# An antibody Fv against acyl carrier protein

The target is acyl carrier protein from Psychroflexus: MKDKLIEEFKDILELEDETIEAESNFRDYDDWDSIAALSVMAYLDSEFNFSIKAEDFKQINTINQLVALMNKNA

The starting Fv, with heavy (HC) and light (LC) chains each numbered sequentially: VH: QVQLVESGGGVVQPGRSLRLSCAASGFTDIENVDHWVRQTTGKGLEWVAIIAGNPTPTYYADSVKGRLTISRDNSKNTLYLQMNSLRVEDTALYYCARSEELDGRLRPGEVIWGQGTMVTVSS VL: DIQMTQSPSTLSASVGDRVTITCRASQSVKSSVAWYQQKPGKAPNLLIYKASNLQSGVPSRFSGSGSGTEFTLTISSLQPDDFATYYCQQRYDLITFGQGTRVEIK

Every structure and effect on binding here is a computed estimate, presumably reasonable but never measured.

## The light-chain loops and CDR-H2

HC Pro57 rests on target Leu38, Met41 and Ala42. LC Lys30 and Arg91 form salt bridges with target Asp28 and Asp33, and LC Tyr92 lies against target Trp32. Does HC P57D with LC K30R/R91W/Y92R raise, lower or preserve binding?

It lowers predicted binding sharply. No reliable bound structure emerges, so contacts cannot explain why, though removing salt bridges and putting a carboxylate on a hydrophobic patch are plausible costs.

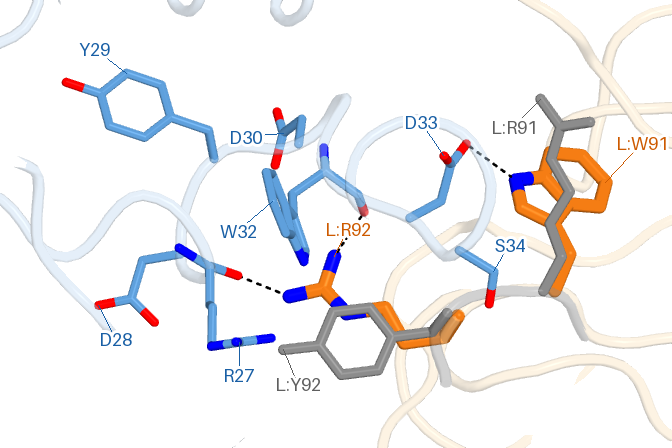
LC Y92R and R91W, with old side chains gray and new ones orange, near target Arg27, Trp32, Asp33 and Ser34 in blue. Here and below, any dashes link polar atoms that lie close in one sampled model; only those that persist from model to model count as bonds in the text.

Back in the starting design, HC Pro57 covers that patch, while HC Asp29 and Ser99 have no stable target contact. Should HC D29F/P57A/S99E be avoided?

No, predicted binding improves, and this variant becomes the baseline. HC Ala57 keeps proline's partners, and the other replacements make no lasting contact. HC Asn54 and Thr56 gain hydrogen bonds to target Ala42 and Asp45, although HC Pro55 loses its packing and LC Arg91 its salt bridge. Removing proline may let the loop settle differently.

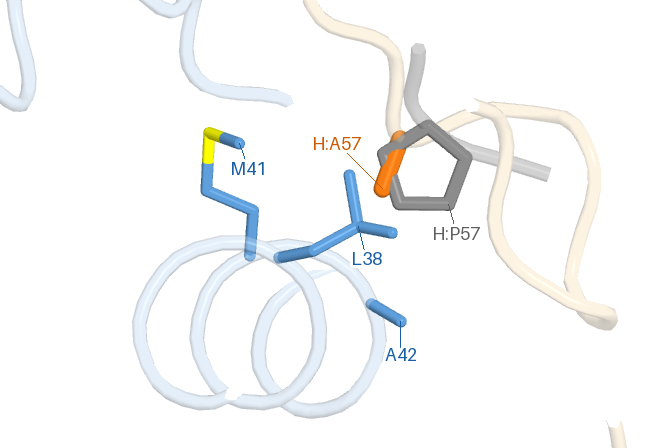
HC P57A beside target Leu38, Met41 and Ala42.

HC Ala52 touches target Leu38, and LC Ile95 only grazes target Ser34. Would you expect HC A52H with LC I95F to keep, gain or lose binding?

It is likely to gain, and both replacements join the baseline. HC His52 reaches target Ala42 as well as Leu38, and LC Phe95 settles against target Ser34 and Ile35. Either ring may help by filling space along the helix.

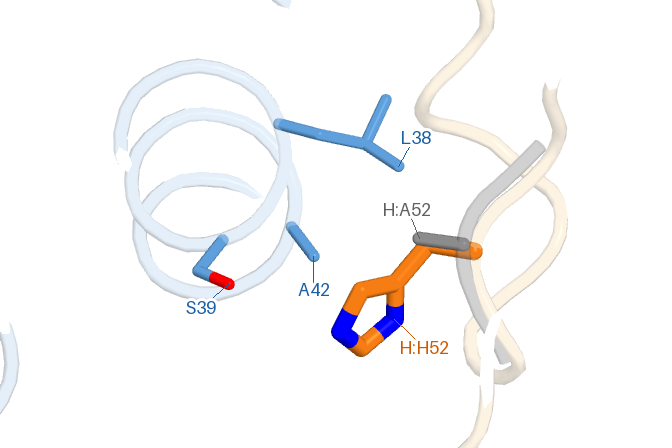
HC A52H beside target Leu38, Ser39 and Ala42.

## Around target Ser34 and Asp45

HC Ile51 skims target Leu38, HC Leu106 and LC Phe95 meet target Ile35, and LC Tyr92 hydrogen-bonds to target Ser34 through its backbone. Does HC I51V/L106Y with LC Y92R/F95S strengthen, weaken or preserve binding?

It weakens modelled binding greatly. HC Tyr106 and LC Arg92 add hydrogen bonds, but LC Ser95 hardly reaches the target. The new polar contacts may be poor compensation for a lost aromatic ring.

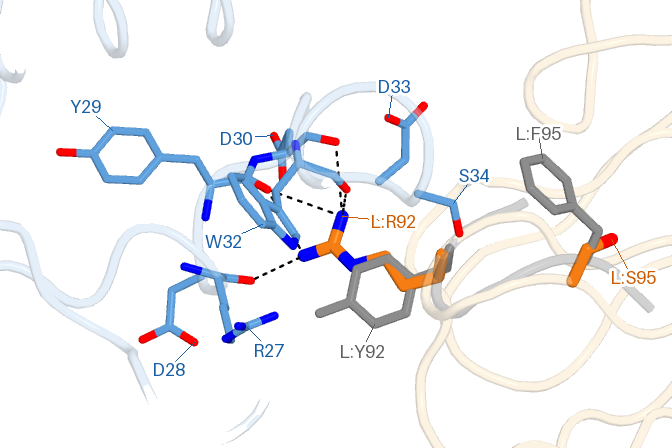
LC Y92R/F95S beside the target stretch from Arg27 to Ser34.

HC Thr56 hydrogen-bonds to target Asp45, and HC Tyr59 covers target Ala37, Leu38, Met41 and Ala54. LC Asp93 brushes target Ser34 and Lys58, while LC Phe95 sits on target Ser34 and Ile35. Is HC T56K/Y59I with LC D93Q/F95S one to avoid?

Yes, predicted binding drops. HC Lys56 lacks the hydrogen bond, HC Ile59 misses target Ala37, and LC Ser95 again gives up the ring's packing. Any of these could contribute.

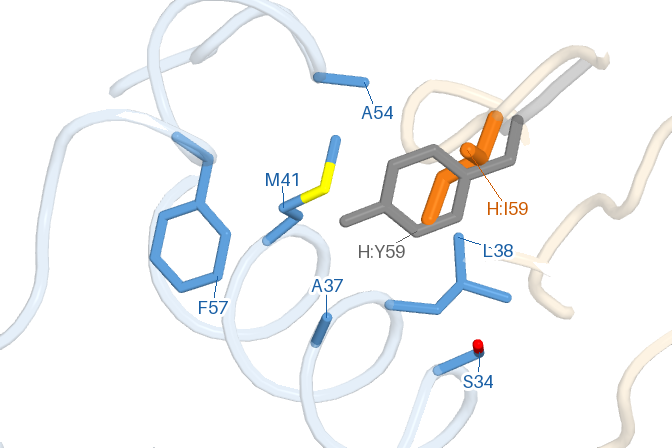
HC Y59I beside target Ala37, Leu38, Met41 and Ala54.

HC Arg105 pairs with target Asp11, while HC Thr56 and LC Phe95 hold the contacts just described. Is HC T56R/R105N with LC F95S expected to keep, gain or lose binding?

A large loss is expected. HC Arg56 forms a salt bridge with target Asp45, but HC Asn105 lets go of the target and LC Ser95 scarcely touches it. Three weaker variants share LC F95S, which casts suspicion on it without isolating it.

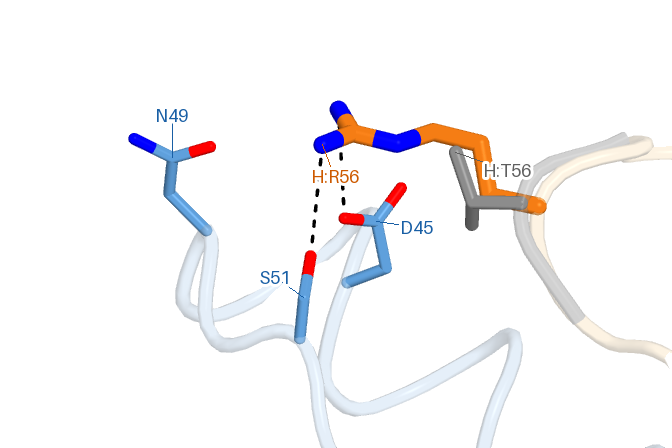
HC T56R beside target Asp45, Asn49 and Ser51.

## Along the target helix from Ile35 to Ala42

HC Val33 and Ala57 both touch target Leu38, HC Asn54 bonds to the backbone of target Ala42, and the LC Leu94 backbone bonds to target Ser34. Does HC V33I/N54K/A57I with LC L94I raise, lower or preserve binding?

The prediction is lower. HC Lys54 finds no stable partner, and HC Ile57 reaches nothing new while neighbouring Tyr59 loses some packing. The branched side chain may crowd this patch.

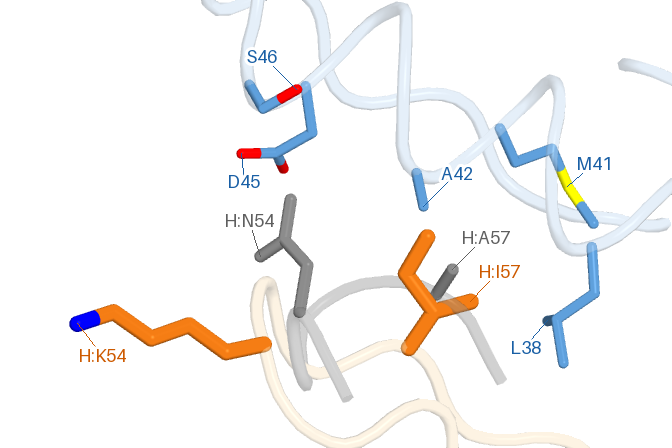
HC N54K/A57I beside target Leu38, Met41, Ala42 and Asp45.

HC Leu102 has no lasting contact, HC Leu106 leans on target Ile35, and LC Tyr92 holds target Ser34 through its backbone. Should we steer clear of HC L102I/L106Y with LC Y92H?

Not necessarily; it is computed to be about neutral, and the baseline stands. HC Tyr106 and LC His92 reproduce the old contacts, which probably explains the tolerance.

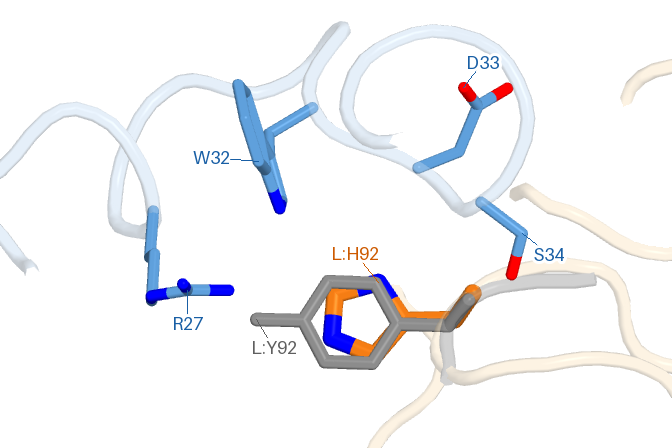
LC Y92H beside target Arg27, Trp32, Asp33 and Ser34.

HC Val33 meets target Leu38, HC Asn54 bonds to target Ala42, and HC Thr58 only skirts the hydrophobic patch. Will HC V33F/N54R/T58M keep, gain or lose binding?

It is likely to keep it, and is not carried forward. HC Phe33 adds contact with target Ile35, while HC Arg54 loses the hydrogen bond and HC Met58 stays peripheral. Gain and loss may cancel.

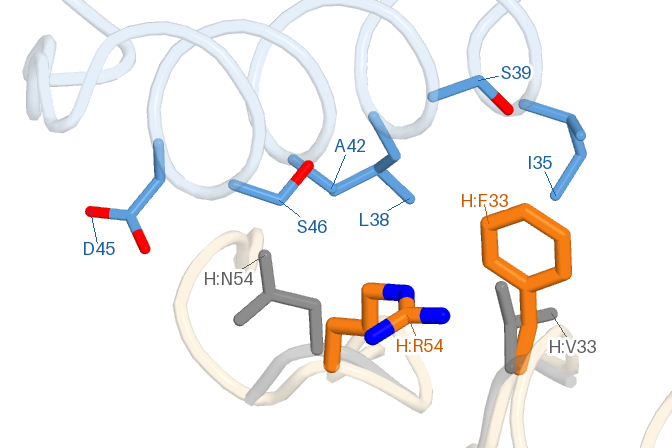
HC V33F/N54R beside target Ile35, Leu38, Ala42 and Ser46.

HC Asn54 and Ala57 both contact target Ala42, and the LC Arg91 backbone bonds to target Ser34. Should HC N54Y/A57L with LC R91E be avoided?

Yes, predicted binding falls steeply. LC Glu91 keeps the backbone bonds but brings a negative charge near target Asp33, probably causing repulsion. HC Tyr54 has no firm contact and HC Thr56 loses target Asp45, perhaps because the larger residues displace the loop.

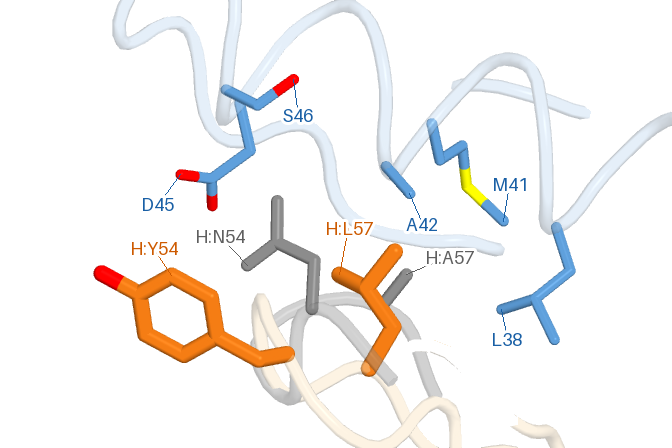
HC N54Y/A57L beside target Leu38, Met41, Ala42 and Asp45.

HC Asn54 and LC Arg91 start from those same bonds, and HC Tyr59 lies across the hydrophobic patch. Does HC N54L/Y59W with LC R91L move binding up, down or neither?

Down, by prediction. HC Trp59 extends to target Ser34 and LC Leu91 keeps its backbone bonds, but HC Leu54 loses the bond to target Ala42. That loss was tolerated in the HC N54R variant, so the bulkier ring or the missing positive charge near target Asp33 may matter too.

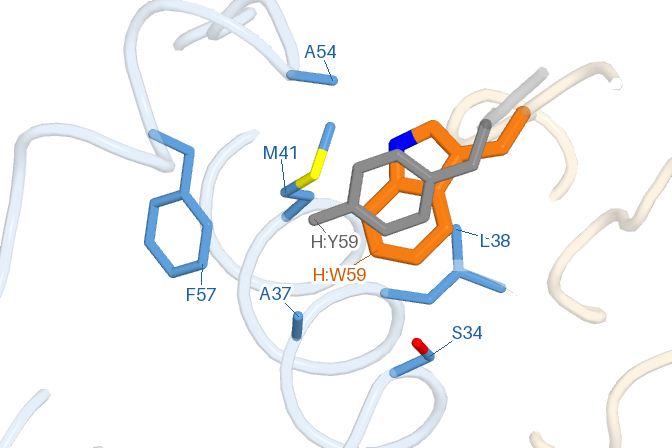
HC Y59W beside target Ser34, Ala37, Leu38, Met41 and Ala54.

HC Val33 rests on target Leu38, and LC Leu94 offers its backbone to target Ser34. What do you expect of HC V33L with LC L94G: binding kept, gained or lost?

Kept, in the prediction, so the baseline stays. HC Leu33 adds target Ile35, although HC His52 and Ala57 slip off target Leu38. LC Gly94 retains the hydrogen bond, which needs no side chain.

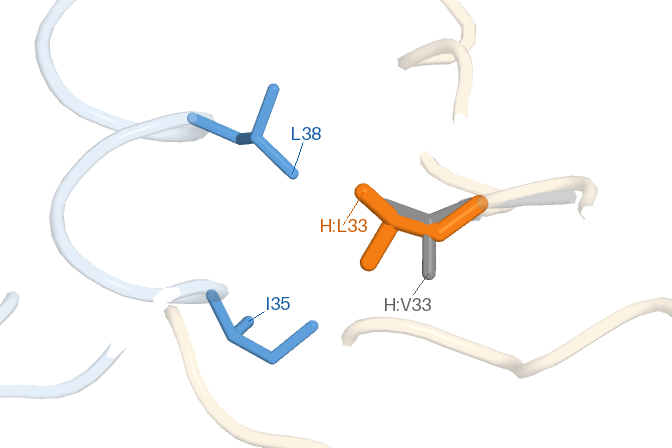
HC V33L beside target Ile35 and Leu38.

LC Lys30 bonds to the backbone of target Arg27, Asp28 and Tyr29. HC Val33 touches target Leu38, which HC Thr58 merely grazes. Is HC V33M/T58W with LC K30F best avoided?

Not necessarily; modelled binding is about level, and the baseline is unchanged. HC Met33 spreads over target Ile35, Leu38 and Ser39, while LC Phe30 trades hydrogen bonds for packing against target Asp28. These positions appear accommodating.

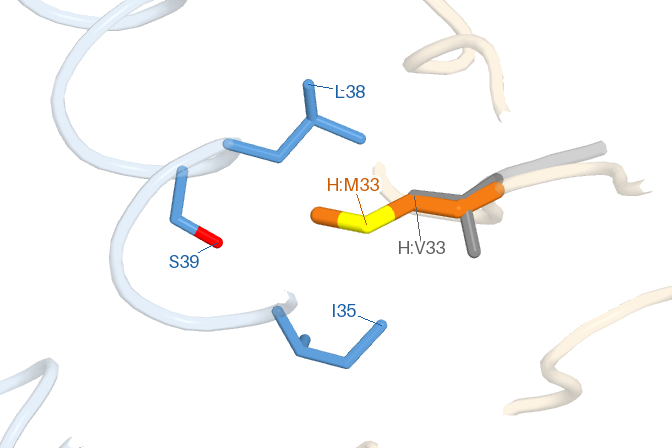
HC V33M beside target Ile35, Leu38 and Ser39.

## The heavy-chain loops and the acidic rim

HC Asp34 and Pro108 lack stable target contacts, HC Thr56 bonds to target Asp45, and LC Leu94 bonds to target Ser34. Does HC D34M/T56S/P108G with LC L94G raise, lower or preserve binding?

It raises predicted binding and becomes the baseline. HC Ser56 and LC Gly94 keep their bonds, HC Asn54 adds one to target Asp45, and HC Tyr59 leaves much of the hydrophobic patch to bond with target Lys58. Both new bonds also appeared in the neutral variant containing LC L94G, so contacts do not fully explain the gain. HC Met34 and Gly108 might act indirectly through loop shape.

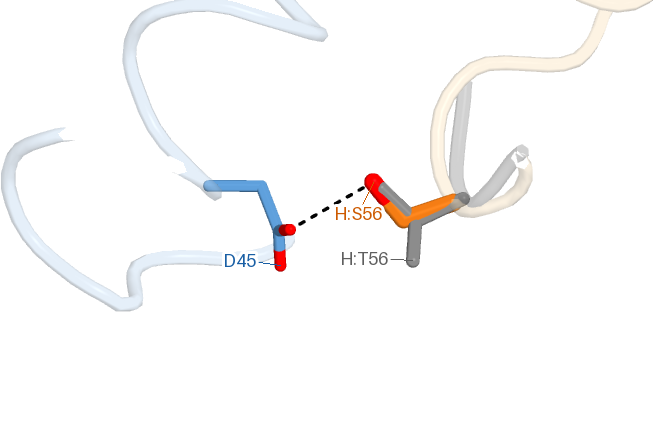
HC T56S beside target Asp45.

HC Leu106 lies on target Ile35, while HC Arg107 pairs with target Asp33 and bonds to the backbone of target Ile12 and Asp31. Is HC L106G/R107Y likely to keep, gain or lose binding?

It is expected to keep it, and is not adopted. HC Tyr107 takes over the packing on target Ile35, perhaps offsetting the lost polar contacts.

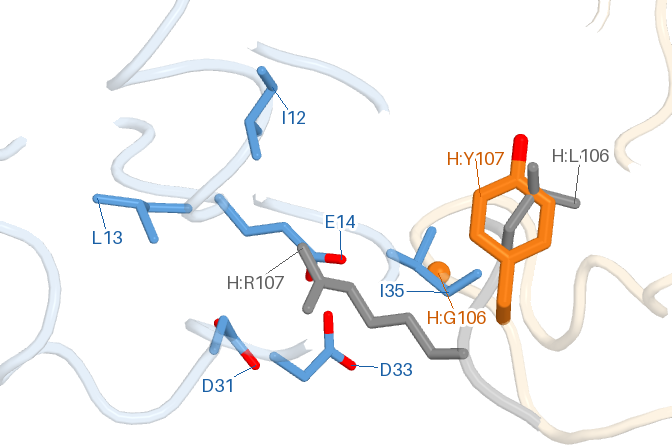
HC L106G/R107Y beside target Ile12, Glu14, Asp31, Asp33 and Ile35.

## The whole interface

The best design carries HC D29F/D34M/A52H/T56S/P57A/S99E/P108G and LC L94G/I95F, and is predicted to bind far better than the start: VH: QVQLVESGGGVVQPGRSLRLSCAASGFTFIENVMHWVRQTTGKGLEWVAIIHGNPSATYYADSVKGRLTISRDNSKNTLYLQMNSLRVEDTALYYCAREEELDGRLRGGEVIWGQGTMVTVSS VL: DIQMTQSPSTLSASVGDRVTITCRASQSVKSSVAWYQQKPGKAPNLLIYKASNLQSGVPSRFSGSGSGTEFTLTISSLQPDDFATYYCQQRYDGFTFGQGTRVEIK

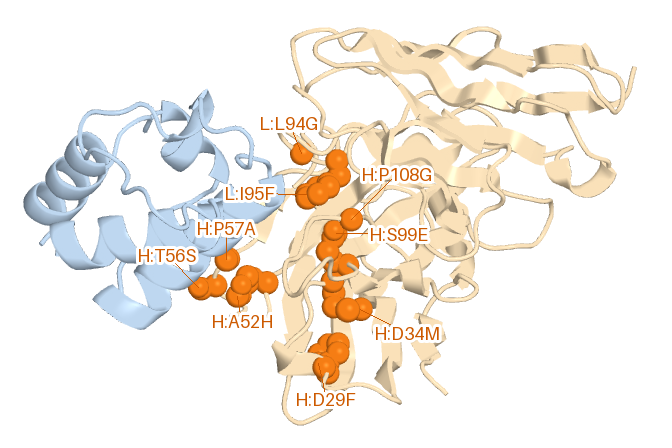
The final complex, with the target pale blue, the binder pale orange and side chains that differ from the start as orange spheres.

What does this target want? Since replacements came in groups, preferences at single positions are inferences. The predictions favor close coverage of target Ile35, Leu38, Met41 and Ala42, with rings at LC 95 and HC 52 and a small residue at HC 57. Around that core, they favor short hydrogen-bonding side chains at HC 54 and 56 for target Asp45, the backbone of LC 91 to 94 against target Ser34, and arginine at LC 91 near target Asp33.

They tolerate several hydrophobic residues at HC 33 and 58, and glycine at LC 94. They disfavor variants with serine at LC 95, arginine at LC 92, bulk or negative charge at HC 57, long basic side chains at HC 56, or a replacement for LC Arg91.